# Nanobody variants against a Desulfobacter DUF2958 domain-containing protein

Target sequence, possibly a single domain of the protein: MFNTPTEAQLASIPGLYQTDHISTQDKIIHAHFYIGSSHWFIAEYDHVDTMFGFCVLNGDLEMAEWGYVSFQELKDINVLGLYQVQYDVYWTPKPAGQVDLIRHGGGIYFDTDSAPDRDPWTWYSLNS

Starting nanobody, numbered sequentially along the chain: EVQLVESGGGVVQPGRSLRLSCAASGFTFSKSEMHWVRQAPGKGLEWIGNIDFDGTADYNPSLKSLVTISRDDSTNTLYLQMNSLRAEDTAIYYCARFQTVKIDGRPKFELSWGKGTLVTVSS

In silico complex, binder last:
């Protein structure tokens, strides 16, 4: 990973589920990772490996979504040792609603703090 | 199906320039990140650089002064301009499409590439 962040650079990121009480547009994006047109905007981190944030793959805003990603798996995205996922050292923490790719990817309208019975995947699992 | 066809290789004298072309089909070229990679005889693959769909290019630092990548979205064609060629630039040159994919929900990368074009730099 280019500019692999230190623990100190990631220290202020809230733990997993710690922003559940904050509306999606007001969640602070603390870190930005990218490779080409693929982006990971990080709102929460367990300070071990698991991150929660908004993911855009290959500039595909229609399939862009909130979800979980492994920090180690981002580091493993490496083309011949020279083209790698990059930690954005110029990133300034800002609300998700102020990130163009999140807005254009429909990320503002996603209820990330929803009760489990509102989650279509939870409903499917219980009723299948 | 993804198809990438490199052309413009051949035998050139040291110090000369050469432009390689890559004709693309089977995908939306104008929304794709494109790469050049080479393999010298008996060596591993070496990344040359890429060009994003907005025209922004990035290069292997060791080759940065010698190469230029460009694209023409109207003809679905990727280009590699190489200058001041040396014997160590003798290689098979490949164009490639890079994608980030999810496999079992996990982010991975995928390259699709052609058969390459041979460049031989000899006096």
């Amino acid at each position: 990973m280019f500019n692999t962040p230190t623990e100190a650079q990631l220290a202020s990121i809230p733990g997993l589920y710690q922003t559940d009480h904050i509306s999606t547009q007001d969640k602070i994006i603390h870190a930005h990772f990218y490779i080409g047109s693929s982006h990971w905007f990080i709102a929460e981190y367990d300070h071990v490996d698991t991150m929660f944030g908004f993911c855009v793959l290959n500039g595909d805003l229609e399939m862009a979504e909130w979800g979980y990603v492994s920090f180690q798996e981002l580091k493993d995205i490496n083309v011949l040792g020279l083209y790698q996922v990059q930690y954005d050292v110029y990133w300034t923490p800002k609300p998700a609603g102020q990130v163009d790719l999140i807005r254009h990817g429909g990320g503002i309208y996603f209820d990330t703090d929803s009760a489990p019975d509102r989650d279509p995947w939870t409903w499917y699992s219980l009723n299948s | 199906e993804v198809q990438l066809v490199e052309s413009g290789g051949g035998v050139v004298q040291p110090g000369r320039s050469l432009r390689l072309s890559c004709a693309a089909s089977g995908f939306t070229f104008s929304k794709s990140e494109m790469h050049w990679v080479r393999q010298a005889p008996g060596k591993g693959l070496e990344w040359i650089g890429n060009i994003d769909f907005d025209g922004t290019a990035d290069y292997n630092p060791s080759l940065k002064s010698l190469v230029t990548i460009s694209r023409d979205d109207s003809t679905n064609t990727l280009y590699l301009q190489m200058n001041s060629l040396r014997a160590e630039d003798t290689a098979i040159y490949y164009c490639a499409r890079f994608q980030t994919v999810k496999i079992d929900g996990r982010p991975k990368f995928e390259l699709s590439w052609g058969k390459g074009t041979l460049v031989t730099v000899s006096s």

All structures and binding outcomes here are computed predictions, and none comes from an assay.

## Design 1: p.Thr100Leu

Leucine replaces Thr100 in the nanobody's CDR3. The threonine hydrogen-bonds to target Ser38, rests against Trp40 and Leu57, and bonds to Asn58 through its backbone. Computed binding goes up sharply, and this design becomes the parent, the best so far and the basis for further replacements.

Leu100 gives up the Ser38 bond, keeps the other contacts and reaches target Ile77, probably filling a hydrophobic patch more fully. Nearby, binder Asp104 and Gly105 engage target Ser128 and Asn127 respectively, while binder Phe109 leaves Ile77.

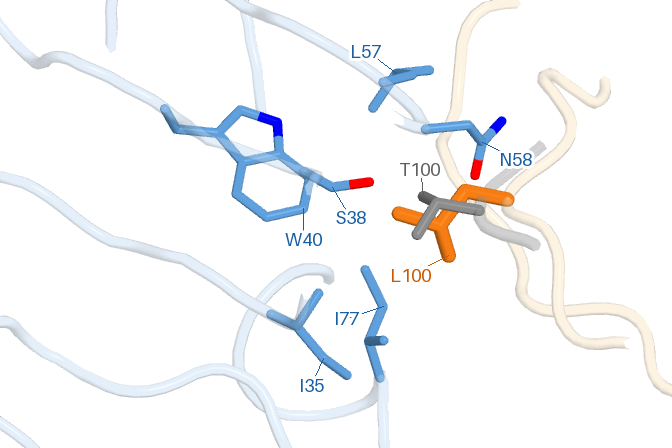
The p.Thr100Leu site, with the old side chain gray, the new one orange, and target residues including Ser38, Trp40, Leu57 and Ile77 blue. Only one of the repeated predictions is pictured each time, with dashes for its possible hydrogen bonds; a bond that most other predictions lack is treated as absent in the text.

## Design 2: p.Leu100Arg

Arginine takes the place of the CDR3 leucine lying against target Trp40, Leu57 and Ile77. The design ranks far lower than the parent, so leucine stays. No reliable binding arrangement emerges, but a long, charged side chain plausibly suits this nonpolar patch poorly.

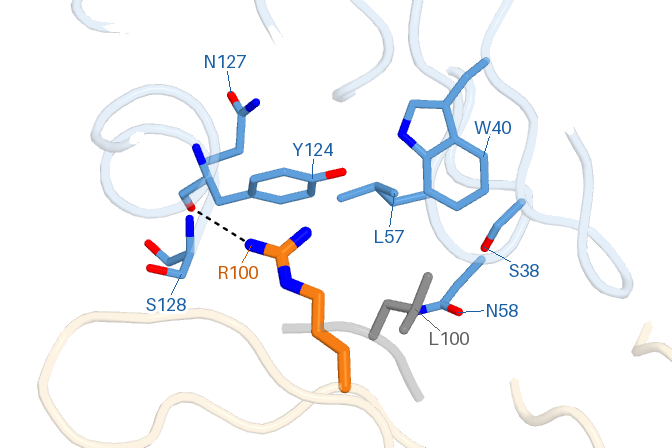
The p.Leu100Arg site with target Ser38, Trp40, Leu57 and Asn58.

## Design 3: p.Pro107Thr

CDR3 Pro107, which in the parent contacts target Trp40, Val69 and Ile77, becomes threonine. The replacement is predicted to strengthen binding greatly and is carried forward.

Thr107 sits against target Leu57 and the helix residue Glu73, hydrogen-bonding to the latter through both side chain and backbone. Proline has neither a hydroxyl nor a backbone NH to donate, which may explain the gain. Binder Phe109 also regains target Ile77, while Asp104 and Gly105 release the target's C-terminus and binder Arg106 no longer lies against Glu73.

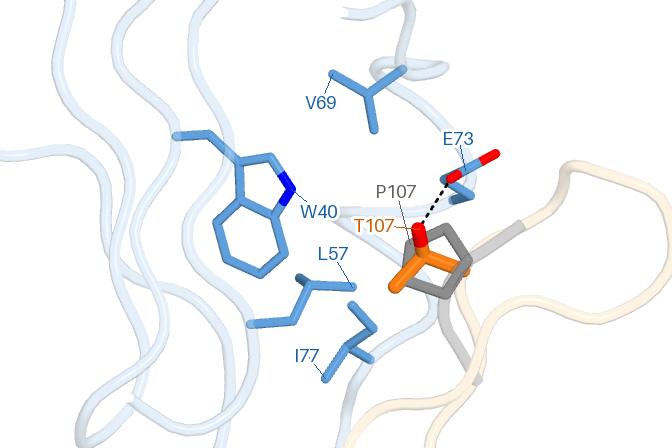
The p.Pro107Thr site with target Trp40, Leu57, Val69, Glu73 and Ile77.

## Design 4: p.Phe53Gln

In CDR2, glutamine replaces Phe53, whose ring lies against target loop residues Ser37 and Gly59. Computed binding is essentially unchanged, and the parent keeps phenylalanine. Gln53 hydrogen-bonds to target Ser37 and the Asn58 backbone, while binder Glu33 loses its packing against target Tyr83. The polar contacts may roughly offset the lost packing.

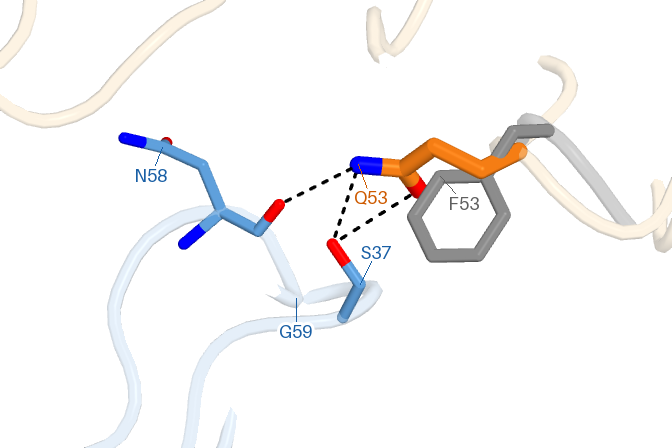
The p.Phe53Gln site with target Ser37, Asn58 and Gly59.

## Design 5: p.Asp52Leu

CDR2 Asp52, hydrogen-bonded to the backbone of target Ser37, becomes leucine. This design ranks higher and is the new parent. Leu52 trades the bond for close contact with target Gly36. One hydrogen bond may not repay the cost of stripping water from a carboxylate, a cost leucine avoids.

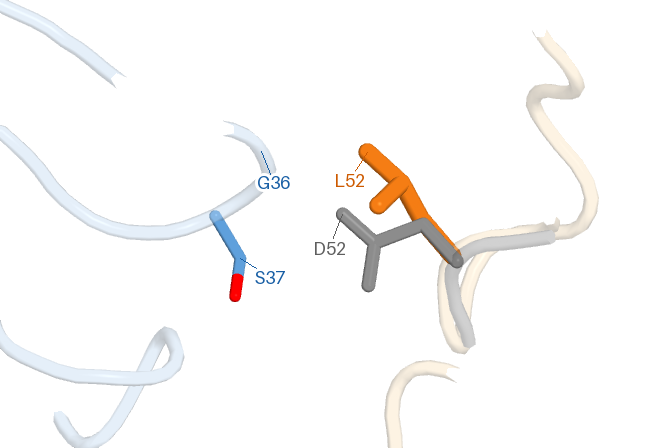
The p.Asp52Leu site with target Gly36 and Ser37.

## Design 6: p.Glu33Asp

Aspartate shortens CDR1 Glu33, which both hydrogen-bonds to and leans against target Tyr83. Computed binding goes down, so glutamate is retained.

Asp33 bonds instead to the side chain and backbone of target Ser37. Binder Asn50 also loses its packing with Tyr83, and binder Gln99 meets target Asn58. Since the charge is the same, the likely problem is insufficient reach to the tyrosine.

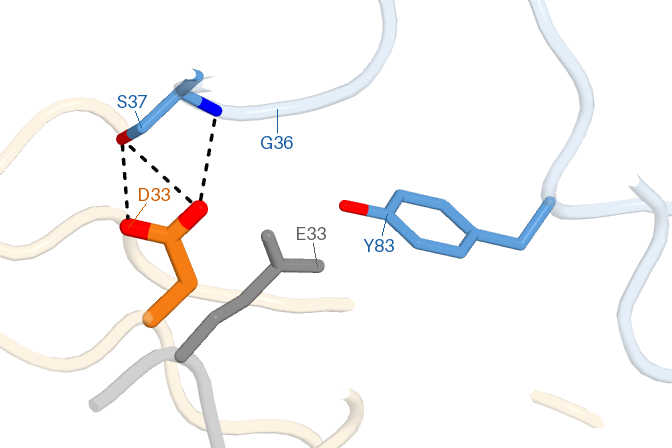
The p.Glu33Asp site with target Gly36, Ser37 and Tyr83.

## Design 7: p.Glu33Tyr

The same CDR1 glutamate, partner of target Tyr83, now becomes tyrosine. This is predicted to be severely damaging and is dropped. The complex cannot be modelled with confidence, so it is only a guess that the bulky ring fails to fit where glutamate does.

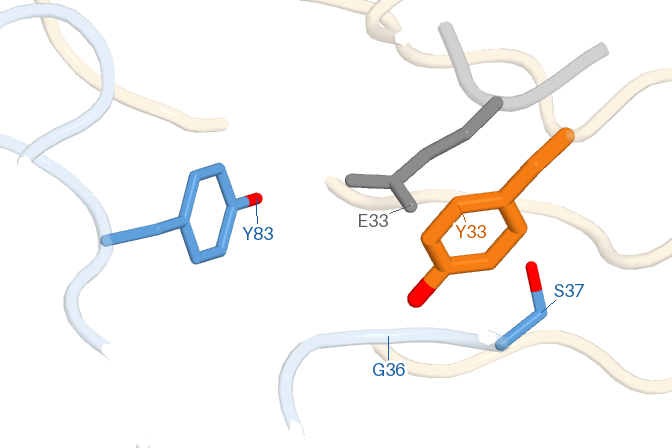
The p.Glu33Tyr site with target Gly36, Ser37 and Tyr83.

## Design 8: p.Phe109Leu

Leucine replaces CDR3 Phe109, which covers target loop residues Ile77, Asn78 and Val79. The design ranks about level with the parent and is not adopted. Leu109 only grazes Asn78 and Val79, but binder Trp47 gains contact with target Val79, and binder Phe98 with target Ile35, perhaps compensating for the smaller side chain.

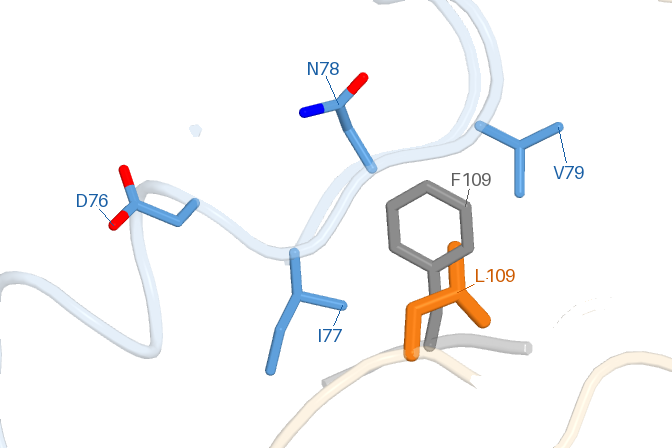
The p.Phe109Leu site with target Ile77, Asn78 and Val79.

## Design 9: p.Glu33Val

Valine stands in for Glu33, the CDR1 residue bonded to target Tyr83. Predicted binding weakens greatly, and the parent stands. Val33 touches target Ser37 instead; binder Gln99 gains target Asn58, and binder Phe109 loses target Asn78. As with aspartate, losing the Tyr83 interaction is the probable cause.

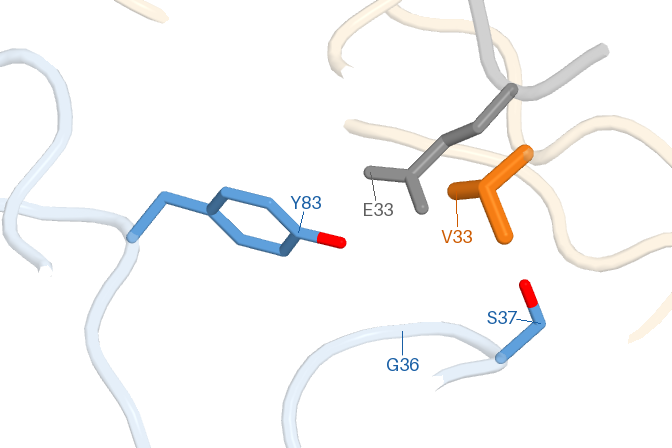
The p.Glu33Val site with target Gly36, Ser37 and Tyr83.

## Design 10: p.Leu111Val

CDR3 Leu111, in only marginal contact with target Val79, becomes valine. The design ranks lower and is set aside. Val111 has no consistent contact with the target. So small a loss hardly explains the result, and an effect on CDR3 shape is possible.

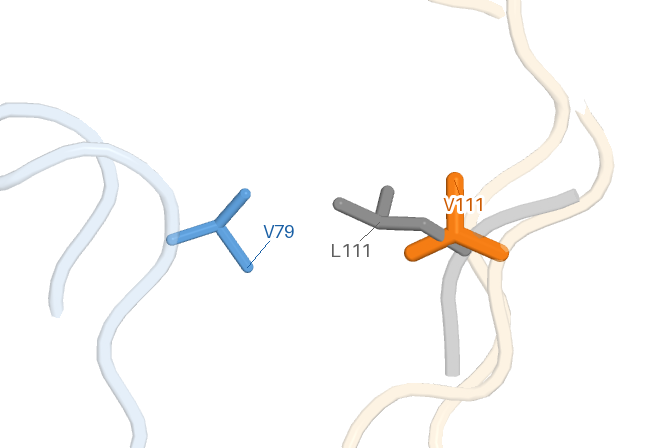
The p.Leu111Val site with target Val79.

## Design 11: p.Leu100Gln

Glutamine replaces CDR3 Leu100 amid target Trp40, Leu57 and Ile77. Computed binding goes down steeply, and leucine remains. The nanobody's placement is too uncertain to assign contacts. Glutamine is near leucine in size, which suggests that polarity is the difficulty.

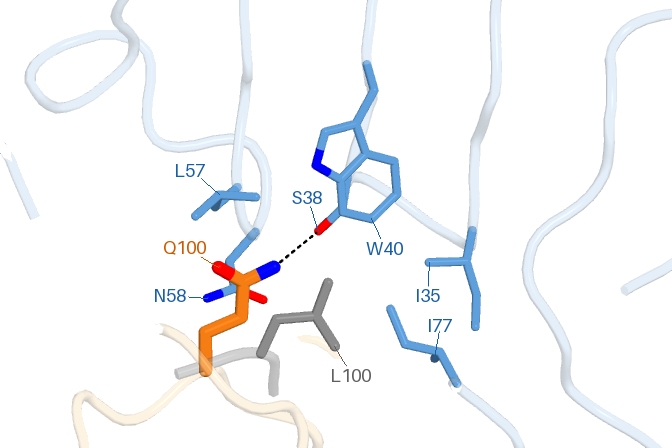
The p.Leu100Gln site with target Ser38, Trp40, Leu57 and Ile77.

## Design 12: p.Leu52His

CDR2 Leu52, resting on target Gly36, becomes histidine. The replacement is predicted to weaken binding and is not kept. His52 also rests on Gly36, so the contacts do not explain the difference, though a preference for a nonpolar side chain would fit both this result and the aspartate one.

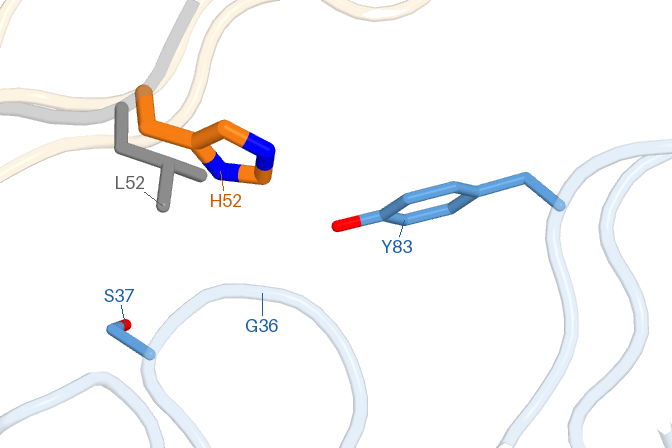
The p.Leu52His site with target Gly36, Ser37 and Tyr83.

## Design 13: p.Gln99Arg

Arginine replaces CDR3 Gln99, which just brushes target Asn58. The ranking hardly moves, and the parent is unchanged. Arg99 makes the same faint contact, so its added charge appears to find no partner.

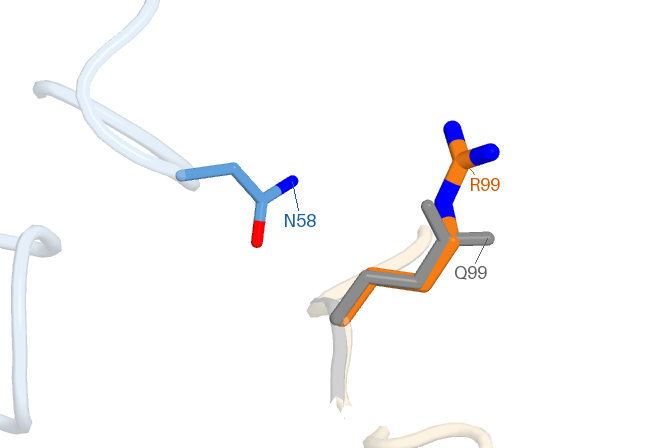
The p.Gln99Arg site with target Asn58.

## Design 14: p.Arg106Lys

In the parent, CDR3 Arg106 lightly touches target Ser70, Gln72, Glu73 and Asn127. Lysine here is predicted to be tolerated without advantage, so arginine stays. Lys106 settles against Glu73 while binder Thr107 loses its side-chain bond to that residue, possibly an even trade.

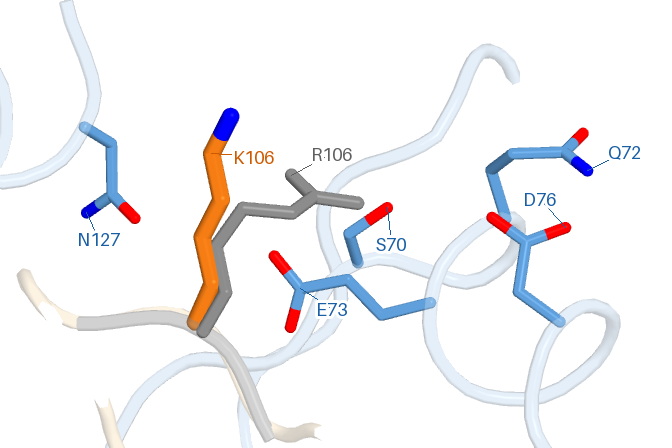
The p.Arg106Lys site with target Ser70, Gln72, Glu73 and Asn127.

## Design 15: p.Gly105Asn

Asparagine adds a side chain at CDR3 Gly105, which skims target Glu73 and Asn127. Computed binding holds steady, and glycine is retained. Asn105 has only a glancing contact with Glu73, consistent with a peripheral position that has room to spare.

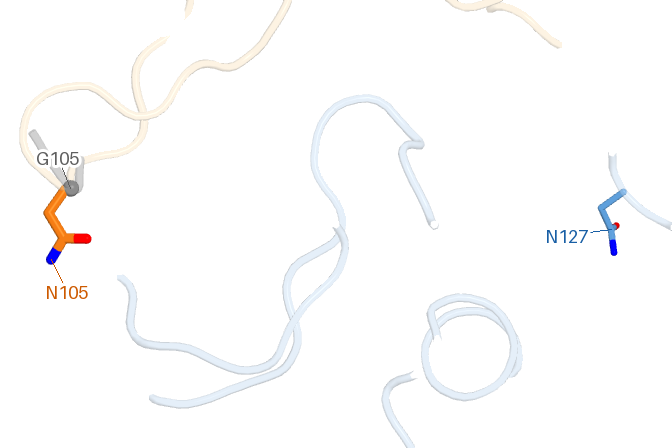
The p.Gly105Asn site with target Asn127.

## Design 16: p.Leu100His

Histidine replaces the CDR3 leucine that contacts target Trp40, Leu57 and Ile77. The design ranks far below the parent and is discarded.

His100 keeps Trp40, Leu57 and the backbone bond to target Asn58 but, like threonine, bonds to target Ser38 and misses Ile77. Binder Thr107 loses both bonds to target Glu73, which forms a salt bridge with binder Arg106, and binder Phe109 loses target Asn78. The polar ring seems to fit the patch poorly and to disturb the rest of CDR3.

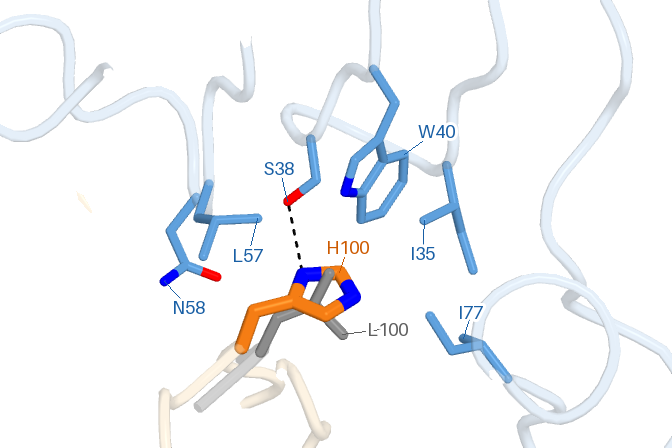
The p.Leu100His site with target Ser38, Trp40, Leu57 and Ile77.

## Combined design: p.Asp52Leu, p.Thr100Leu and p.Pro107Thr

Design 5, which carries these three replacements, is the best overall. It ranks far higher than the starting nanobody, and its interface is predicted with confidence.

Its sequence: EVQLVESGGGVVQPGRSLRLSCAASGFTFSKSEMHWVRQAPGKGLEWIGNILFDGTADYNPSLKSLVTISRDDSTNTLYLQMNSLRAEDTAIYYCARFQLVKIDGRTKFELSWGKGTLVTVSS

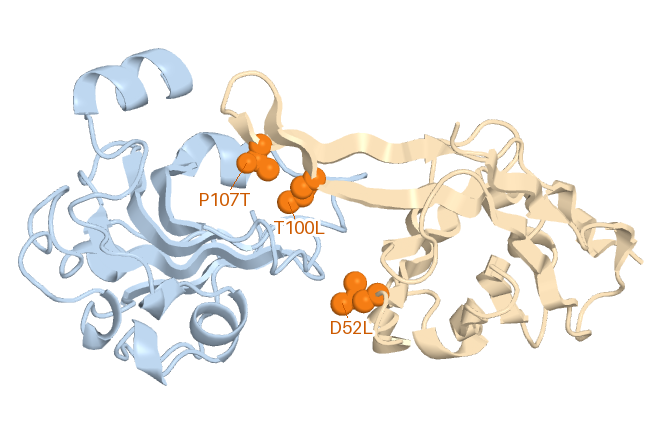
The whole complex, with the target pale blue, the nanobody pale orange, and the side chains from p.Asp52Leu, p.Thr100Leu and p.Pro107Thr as orange spheres.

## What this target wants from a binder

The predictions favor a nonpolar side chain, here leucine, at binder position 100, spanning target Trp40, Leu57 and Ile77. Threonine, glutamine, histidine and arginine all rank far lower, even where a hydrogen bond to target Ser38 forms. At binder position 107, threonine is strongly preferred to proline, probably because it donates hydrogen bonds to target Glu73.

Binder position 33 does best with glutamate reaching target Tyr83, and the predictions argue against shorter aspartate or valine and bulkier tyrosine. Leucine is favored over aspartate or histidine at binder position 52, beside target Gly36, and over valine at binder position 111.

Binder His35, Val37, Leu45, Trp47, Asn50, Asn60 and Phe98 surround the target loop bearing Val79, Leu80, Leu82 and Tyr83. This surface, partly framework, looks worth preserving, although no replacement tests it. Binder positions 53, 99, 105, 106 and 109 each tolerate the one alternative tried, with no clear gain in computed binding.